# Fitting a minibinder to the monooxygenase YdhR

A phenylalanine at the end of a helix marks the site considered here on the bacterial monooxygenase YdhR. Glycines flank it, and a neighbouring helix offers alanines and acidic side chains. A 91-residue minibinder covers this surface, mainly with its fourth helix.

Target sequence: MKQLLVFEFPSTGPFGPEAEAAYADLADDIAGQEGLVWKVWTEDPQREVAGGVYLFADEASARAYVEKHTARLAGFGITDITATAYEVNEGLSRVDHALLER

Starting binder: GLSARELVEAAKEEAEKAEETGEVPVLGEYFERILEEVEEEEAEEVAEKLAEFAKRQPEFKMILRYQAVRFKVNAKKESARELAKKILEKL

Backbone model:
């Protein structure tokens, strides 16, 4: 069953184009992640948070990623991470034009 | 306290140890301290050492790039901003 992950963590930056530079290698690595369908990188400079929304093909790949990415972010010095997983209602999502496959 | 050069060697040792155990290296504090301690005359040498090691260690490189961008944008100390710029030029 497909899983939607929402990661969020406190961040004072970088944001926008500077975040694109800062996270370039990380983004390339995530692009090859087992089971990843897509990721949308998220940020809110006013609330001082960053994160991402991910679609994973199955629960096992999503769970493995949560463990891996939380540890990796700690290596960056990023802490206080919230990671929440949801099942996807595929029928409703397709009506609203969701891209559920690569 | 440790000098920037000594902190570079400590960061490399941490990354090597993490690699041996299959763990993710915890490098954020090391990079912050390196950028705080670096003096202008040593910036080129420190940047070269970090960038050369990063070529062998993908996770070190990811963290180094992230921290270098943060410091280029945010650091108050000119030598820290200069080190960050040199790192990014070499990556």
């Amino acid at each position: 069953m497909k899983q939607l992950l929402v990661f969020e963590f406190p961040s004072t930056g970088p944001f926008g184009p500077e975040a694109e530079a800062a996270y370039a290698d990380l983004a390339d690595d995530i692009a090859g992640q087992e089971g990843l369908v897509w990721k949308v990188w998220t940020e809110d400079p006013q609330r001082e948070v960053a994160g991402g929304v991910y679609l994973f093909a199955d629960e096992a790949s999503a769970r493995a990623y949560v463990e891996k990415h939380t540890a990796r972010l700690a290596g960056f010095g990023i802490t206080d991470i919230t990671a929440t997983a949801y099942e996807v209602n595929e029928g409703l999502s397709r009506v609203d034009h969701a891209l559920l496959e690569r | 306290g440790l000098s920037a050069r000594e902190l570079v060697e400590a960061a490399k040792e941490e990354a090597e140890k993490a690699e041996e155990t299959g763990e993710v290296p915890v490098l954020g504090e090391y990079f912050e301290r390196i950028l705080e301690e670096v003096e202008e005359e040593e910036a080129e040498e420190v940047a070269e050492k970090l960038a050369e090691f990063a070529k062998r260690q993908p996770e070190f490189k990811m963290i180094l790039r992230y921290q270098a961008v943060r410091f280029k944008v945010n650091a108050k100390k000119e030598s820290a901003r200069e080190l960050a710029k040199k790192i990014l030029e070499k990556l």

All structures here are computed, and every change in binding is a model's assessment of the interface rather than a measurement. Each candidate is made from the reference, the best design so far, and compared with it. Mutations are always in the binder.

## The fourth helix and the nearby loop

The first candidate combines Val26Asn, Leu27Ser and Arg70His. In the starting binder, Val26 grazes target Ala74 and Gly75, Leu27 makes a backbone hydrogen bond with that glycine, and Arg70 rests on target Pro14. Is predicted binding stronger or weaker?

Much weaker. The model finds no convincing placement for the binder, so the contacts cannot tell us which mutation is responsible.

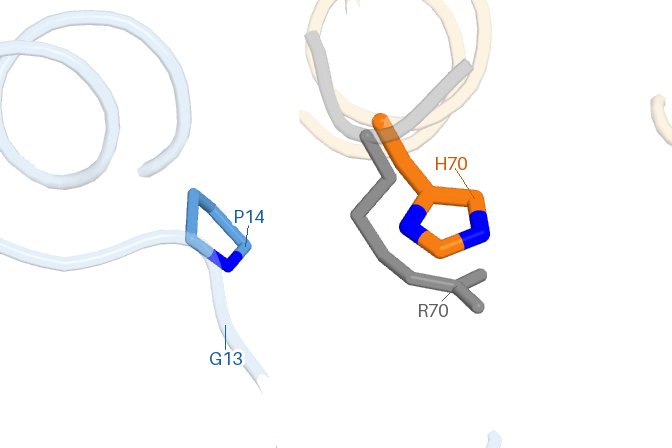
Arg70His beside target Gly13 and Pro14, with the old side chain gray, the new one orange and the target's residues blue. Throughout, dashed lines are the polar contacts of just the one model drawn; some don't hold up in repeat predictions, and the text doesn't count them.

Arg65Phe replaces an arginine that lies against target Ala22 and forms a salt bridge with target Asp25. Should its modelled effect be classed as affinity-enhancing, affinity-reducing or neutral?

Strongly affinity-reducing. The ring touches target Ala21 and Ala22, but the salt bridge is gone, and binder Val69 loses its contact with Ala21. Nonpolar packing seems a poor substitute for pairing with the aspartate.

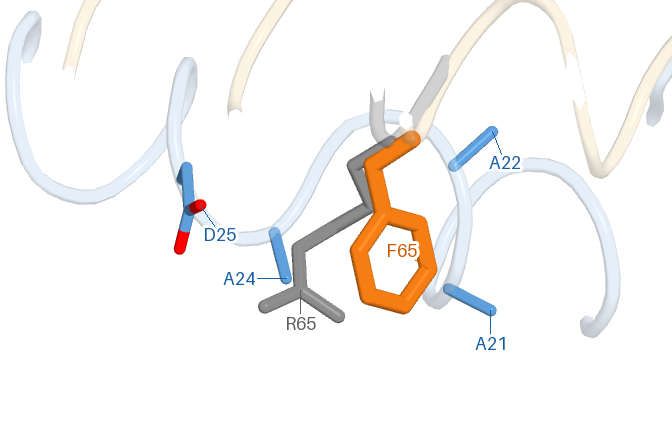
Arg65Phe with target Ala21, Ala22 and Asp25.

Val69Trp, Arg70Trp and Val73Arg come together. Val69 nestles among target Pro14, Glu18, Ala21 and Ala22, while Arg70 meets the same proline and Val73 the glutamate. Is this candidate expected to retain less affinity than the reference?

Yes, far less, and no reliable complex emerges. Large side chains may not fit where the valines sit close to the target, though no mutation is tested separately.

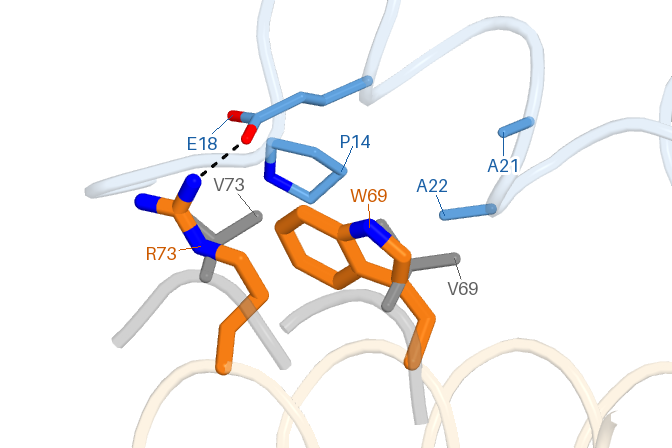
Val69Trp and Val73Arg with target Pro14, Glu18, Ala21 and Ala22.

Tyr66Met removes a ring that contacts target Tyr23, Phe76 and Ile78. True or false: the candidate is predicted to bind less tightly than the reference?

True, by a wide margin. This mutation alone leaves the binder's position uncertain. A slender, flexible methionine probably cannot replace the broad face of tyrosine in this hydrophobic cluster.

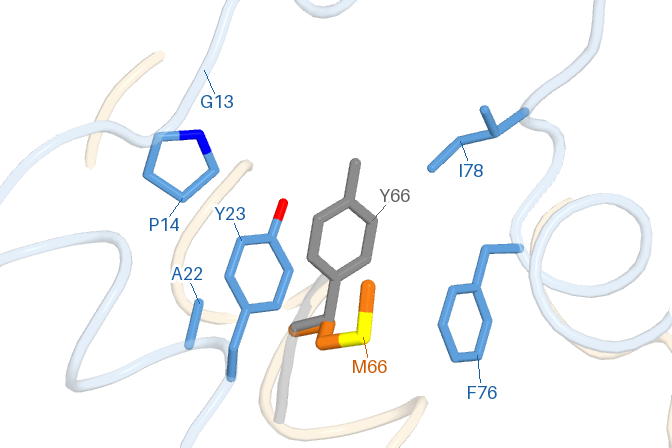
Tyr66Met with target Tyr23, Phe76 and Ile78.

Consider Val26Asn with Gln67Tyr and Val69Arg. Val26 skims target Ala74 and Gly75, Gln67 hydrogen-bonds to the backbone of target Phe76, and Val69 occupies the patch around target Ala21 and Ala22. Do these mutations tighten or loosen the modelled complex?

They loosen it greatly, leaving no dependable arrangement. Losing the hydrogen bond and pushing a charge against the alanines are both plausible causes.

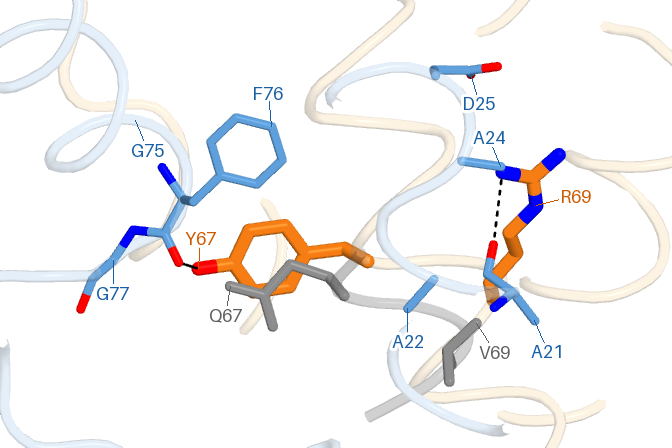
Val69Arg and Gln67Tyr with target Ala21, Ala22, Gly75 and Phe76.

## Around target Asp25

Arg65Lys exchanges the arginine that touches target Ala22 and pairs with target Asp25 for another basic residue. Which word suits the predicted binding, stronger or weaker?

Neither; it is about equal, and the reference stays. Lysine gives up the alanine contact but keeps the salt bridge. Set beside the phenylalanine result, this suggests that charge matters more here than exact shape.

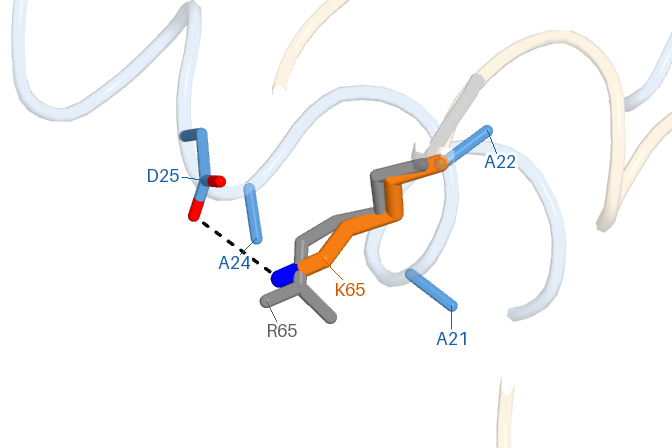
Arg65Lys with target Ala22 and Asp25.

Lys61Tyr alters another side chain lying against target Asp25. Does the model class it as enhancing, reducing or leaving affinity unchanged?

As sharply reducing it. Tyrosine still touches the aspartate, but binder Arg65 no longer packs there. The ring may disturb its neighbour, and it removes a positive charge near an acidic surface.

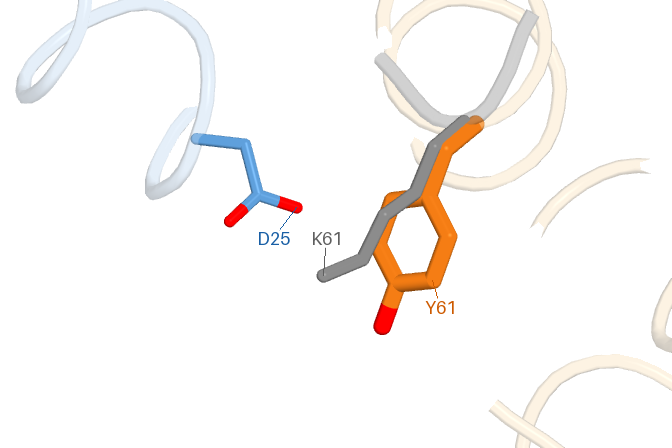
Lys61Tyr with target Asp25.

Lys61Arg replaces the same lysine beside target Asp25. Does this candidate retain less predicted affinity than the reference?

No, it retains about the same, and lysine stays. Arginine keeps the contact and adds a salt bridge to Asp25. Either basic residue apparently serves, perhaps because an exposed ion pair gains little over contact with water.

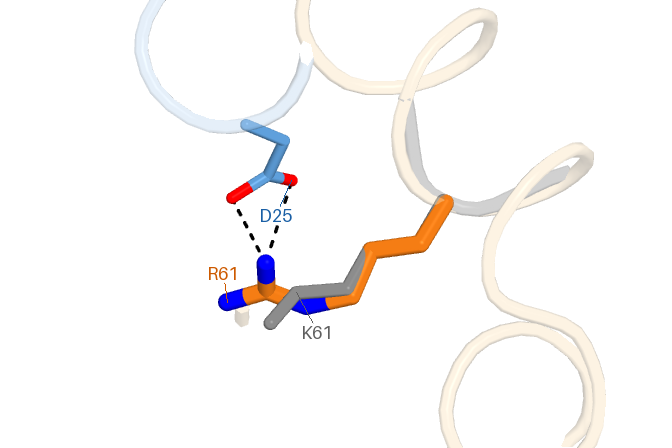
Lys61Arg with target Asp25.

## The hydrophobic centre

Ile63Val shortens a side chain that sits against target Gly75 and Phe76. Is it true or false that the candidate binds less tightly in the model?

False; it is predicted to bind more tightly and becomes the reference. Valine keeps the Phe76 contact and no longer touches Gly75. The smaller branched residue may let the helix settle more comfortably, although the contacts alone do not explain the gain.

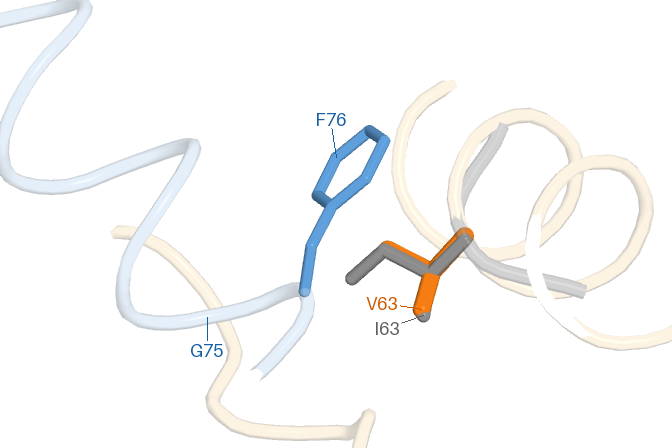
Ile63Val with target Gly75 and Phe76.

Now take Val63Phe, Tyr66Phe and Val69Ile. Val63 touches target Phe76, Tyr66 sits in the hydrophobic cluster and has a backbone hydrogen bond to target Ala22, and Val69 covers the target's alanine patch. Does the computed complex tighten or loosen?

It loosens severely, with no trustworthy binding geometry. Extra bulk in place of either valine could crowd the interface, or the tyrosine hydroxyl could matter. This candidate cannot separate those explanations.

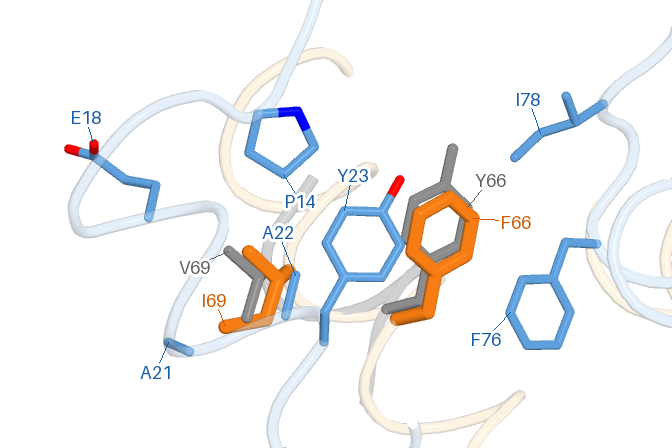
Tyr66Phe and Val69Ile with target Pro14, Ala22, Tyr23, Phe76 and Ile78.

## The rim of the site

Pro58Lys changes a fourth-helix proline that has no lasting contact with the target. Should we expect stronger or weaker binding?

Stronger, the model predicts, and this candidate becomes the reference. Lysine forms a salt bridge with target Asp29, while binder Met62 loses contact with that residue. The new charge pair is the likely benefit, though removing proline may also alter the helix.

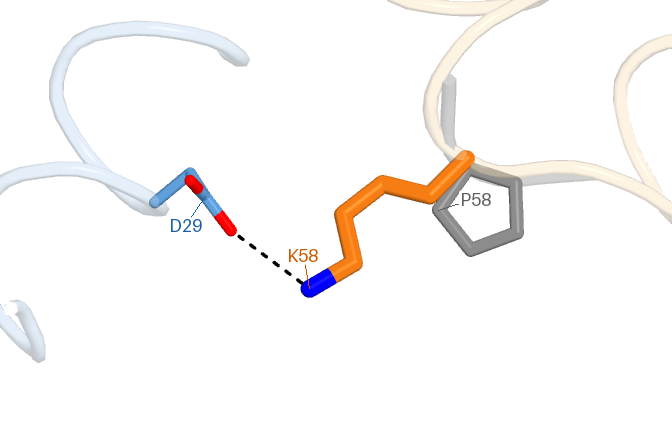
Pro58Lys with target Asp29.

Lys12Ile, Val24Phe and Lys72Tyr are combined. Neither lysine consistently meets the target, while the loop residue Val24 leans on target Ala71. Is the set predicted to be affinity-enhancing, affinity-reducing or neutral?

Neutral, so it is not kept. Phe24 spreads across target Lys68, Ala71 and Arg72, and the other new residues make no steady contact. Binder Met62 regains target Asp29, and binder Tyr66 its backbone bond to target Ala22. Added contacts evidently need not improve a design.

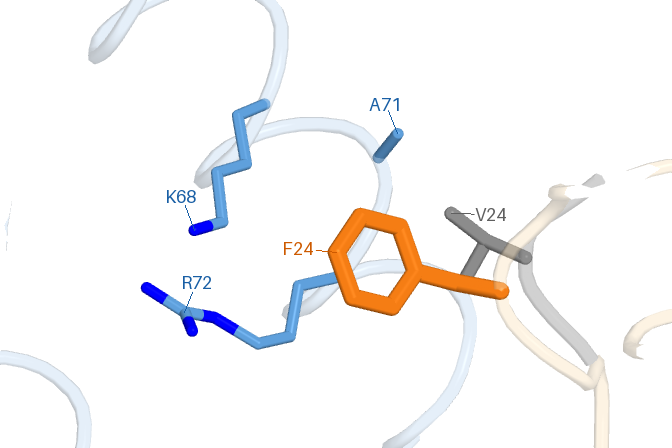
Val24Phe with target Lys68, Ala71 and Arg72.

Another candidate carries Val24Asp, Lys58Glu and Met62Phe. Val24 touches target Ala71, Lys58 pairs with target Asp29, and Met62 lies among target Asp25, Leu26 and Phe76. Does it retain less computed affinity than the reference?

Yes, much less. Asp24 meets target Arg72, and Phe62 keeps methionine's partners while adding Asp29, but Glu58 puts a negative charge beside that aspartate. Repulsion would fit the earlier gain from lysine, although the other mutations may share the blame.

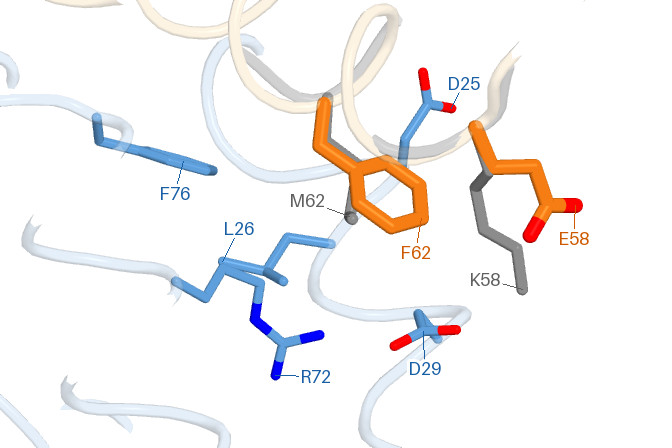
Met62Phe and Lys58Glu with target Asp25, Leu26, Asp29 and Phe76.

## Around target Gly75 and Phe76

Val26Asn now appears alone, replacing a valine that only brushes target Gly75. True or false: predicted binding is less tight than the reference's?

False; it is roughly equal, and the reference stands. Asparagine lightly touches target Ala74, Gly75 and Gly77. Binder Met62 gains target Asp29, while binder Lys61 loses target Asp25. This tolerance suggests that the earlier losses involving Val26Asn owe more to its companions.

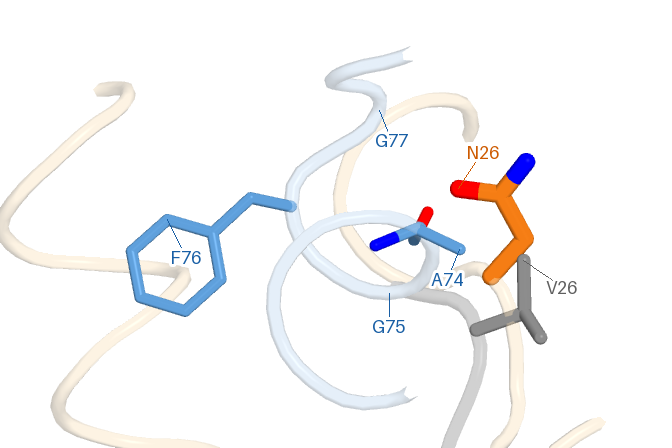
Val26Asn with target Ala74, Gly75 and Gly77.

Val24Phe, also alone, enlarges the residue resting on target Ala71. In the model, does it tighten or loosen the complex?

Neither, and it is not retained. The ring again reaches target Lys68, Ala71 and Arg72. Binder Arg65 picks up target Ala22, but binder Met62 loses target Phe76, so gains and losses may cancel.

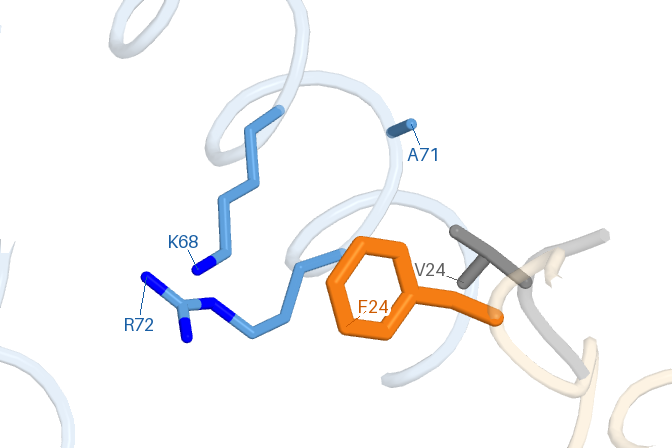
Val24Phe with target Lys68, Ala71 and Arg72.

Pro25Leu joins Arg65His and Tyr66Val. Pro25 grazes target Gly75, Arg65 pairs with target Asp25, and Tyr66 contacts target Tyr23, Phe76 and Ile78. Is the modelled binding stronger or weaker?

Far weaker, with no credible docked structure. Histidine is mostly uncharged at neutral pH and valine has no ring, so the result agrees with earlier losses at these positions without isolating a cause.

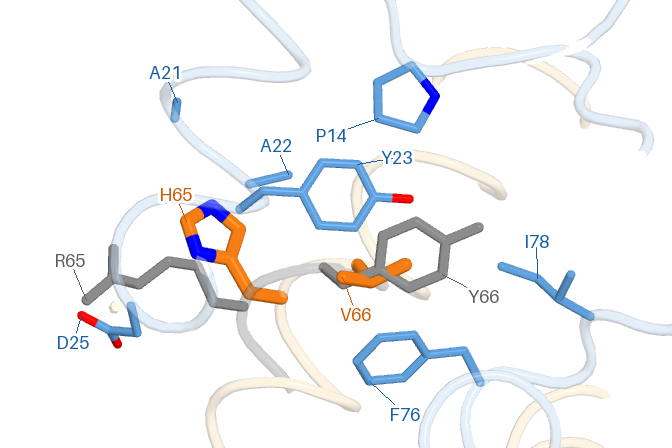
Tyr66Val and Arg65His with target Tyr23, Asp25, Phe76 and Ile78.

Thr21Glu accompanies Val24Phe and Val26Asn. Thr21, in the binder's first helix, has no stable target contact, Val24 meets target Ala71, and Val26 skims target Gly75. Is the predicted effect affinity-enhancing, affinity-reducing or neutral?

Affinity-enhancing, and all three enter the reference. Phe24 now lies against target Arg72, Gly75 and Phe76, Asn26 brushes target Ala74 and Gly75, and binder Met62 gains target Asp29. Glu21 finds no steady partner. The ring's new position may help, but both loop mutations are neutral alone and Thr21Glu is untested alone, so the credit belongs to the combination.

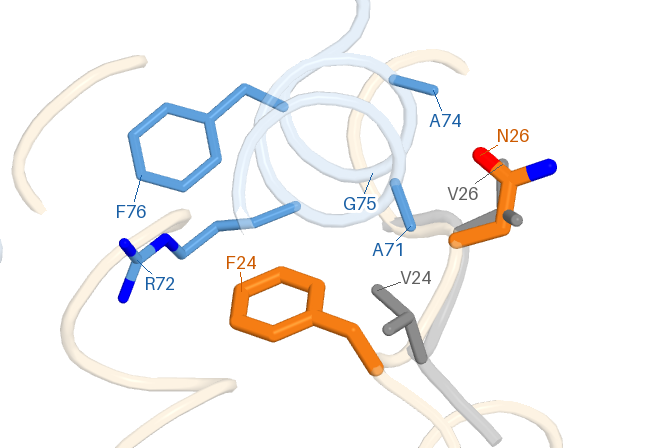
Val24Phe and Val26Asn with target Arg72, Ala74, Gly75 and Phe76.

## Behind and within the contact surface

Ala10Leu enlarges a first-helix residue with no persistent target contact. Is the candidate expected to retain less affinity than the reference?

Yes, it retains less in the model and is set aside. Leucine also stays clear of the target, but binder Phe24 shifts from target Gly75 and Phe76 toward target Lys68 and Ala71. Added bulk within the binder may reposition the loop.

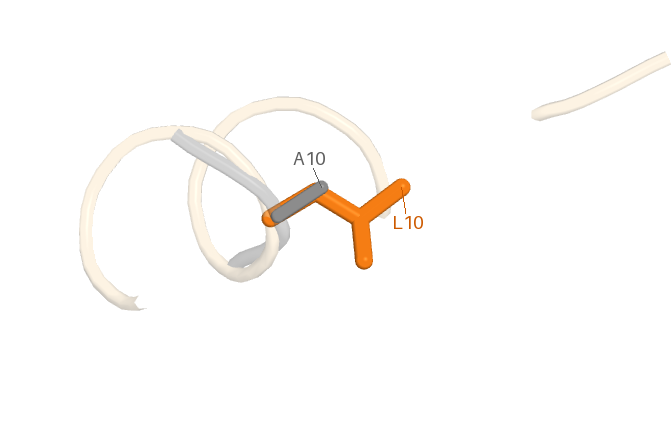
Ala10Leu, with no target residue near enough to be drawn.

Met62Trp replaces a methionine lying among target Asp25, Leu26, Asp29 and Phe76. True or false: this candidate is predicted to bind less tightly?

True, much less tightly, so methionine stays. Tryptophan keeps those partners and adds target Arg72. Binder Lys61 gains a salt bridge to target Asp25, while binder Arg65 shifts its packing from that aspartate to target Ala22. A rigid ring probably fits less well than a flexible chain, which would also suit the result for the Met62Phe combination.

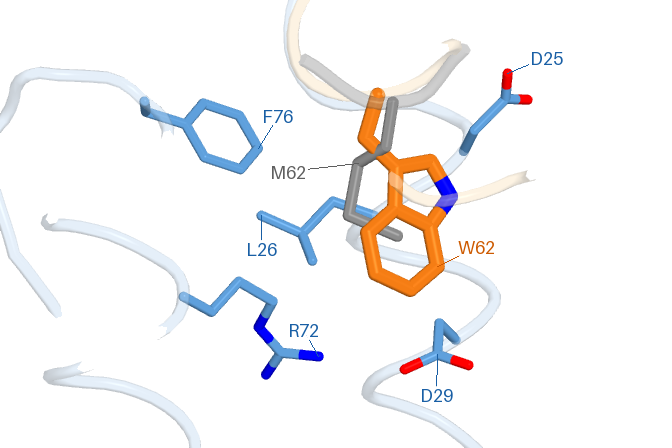
Met62Trp with target Asp25, Leu26, Asp29, Arg72 and Phe76.

## The whole interface

The best design carries Thr21Glu, Val24Phe, Val26Asn, Pro58Lys and Ile63Val. Its predicted binding is far better than the starting binder's, and its interface is modelled with confidence.

Final binder: GLSARELVEAAKEEAEKAEEEGEFPNLGEYFERILEEVEEEEAEEVAEKLAEFAKRQKEFKMVLRYQAVRFKVNAKKESARELAKKILEKL

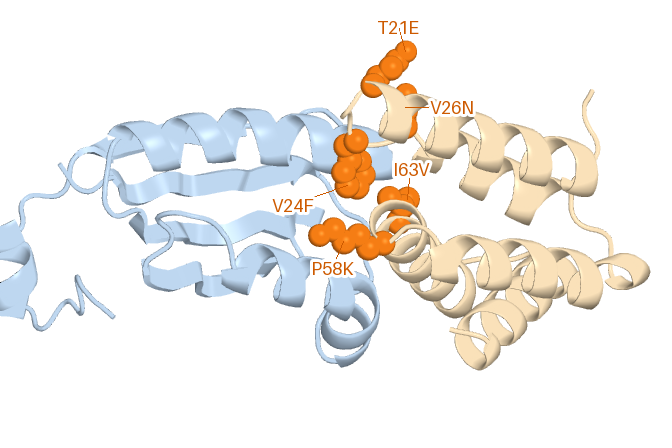
The final complex, with the target pale blue, the binder pale orange and side chains that differ from the start as orange spheres.

The predictions favor a binder that surrounds target Phe76 with well-fitted side chains: tyrosine at 66, flexible methionine at 62 and compact valine at 63. Along the acidic helix they favor positive charges, with Lys58 facing target Asp29 and lysine or arginine at 61 and 65 near target Asp25. Binder Phe24 is favored only in company with Glu21 and Asn26.

The best design also keeps the backbone hydrogen bonds from binder Leu27 and Gly28 to target Gly75, the bond from binder Gln67 to the target's Phe76 backbone, and binder Val69, Arg70 and Val73 over target Pro14 and Glu18, though none is tested individually. The predictions argue against removing the ring at 66, putting aromatic or acidic residues in place of the basic ones facing the aspartates, and adding bulk at 62, at 10 or, less certainly, at 63 and 69.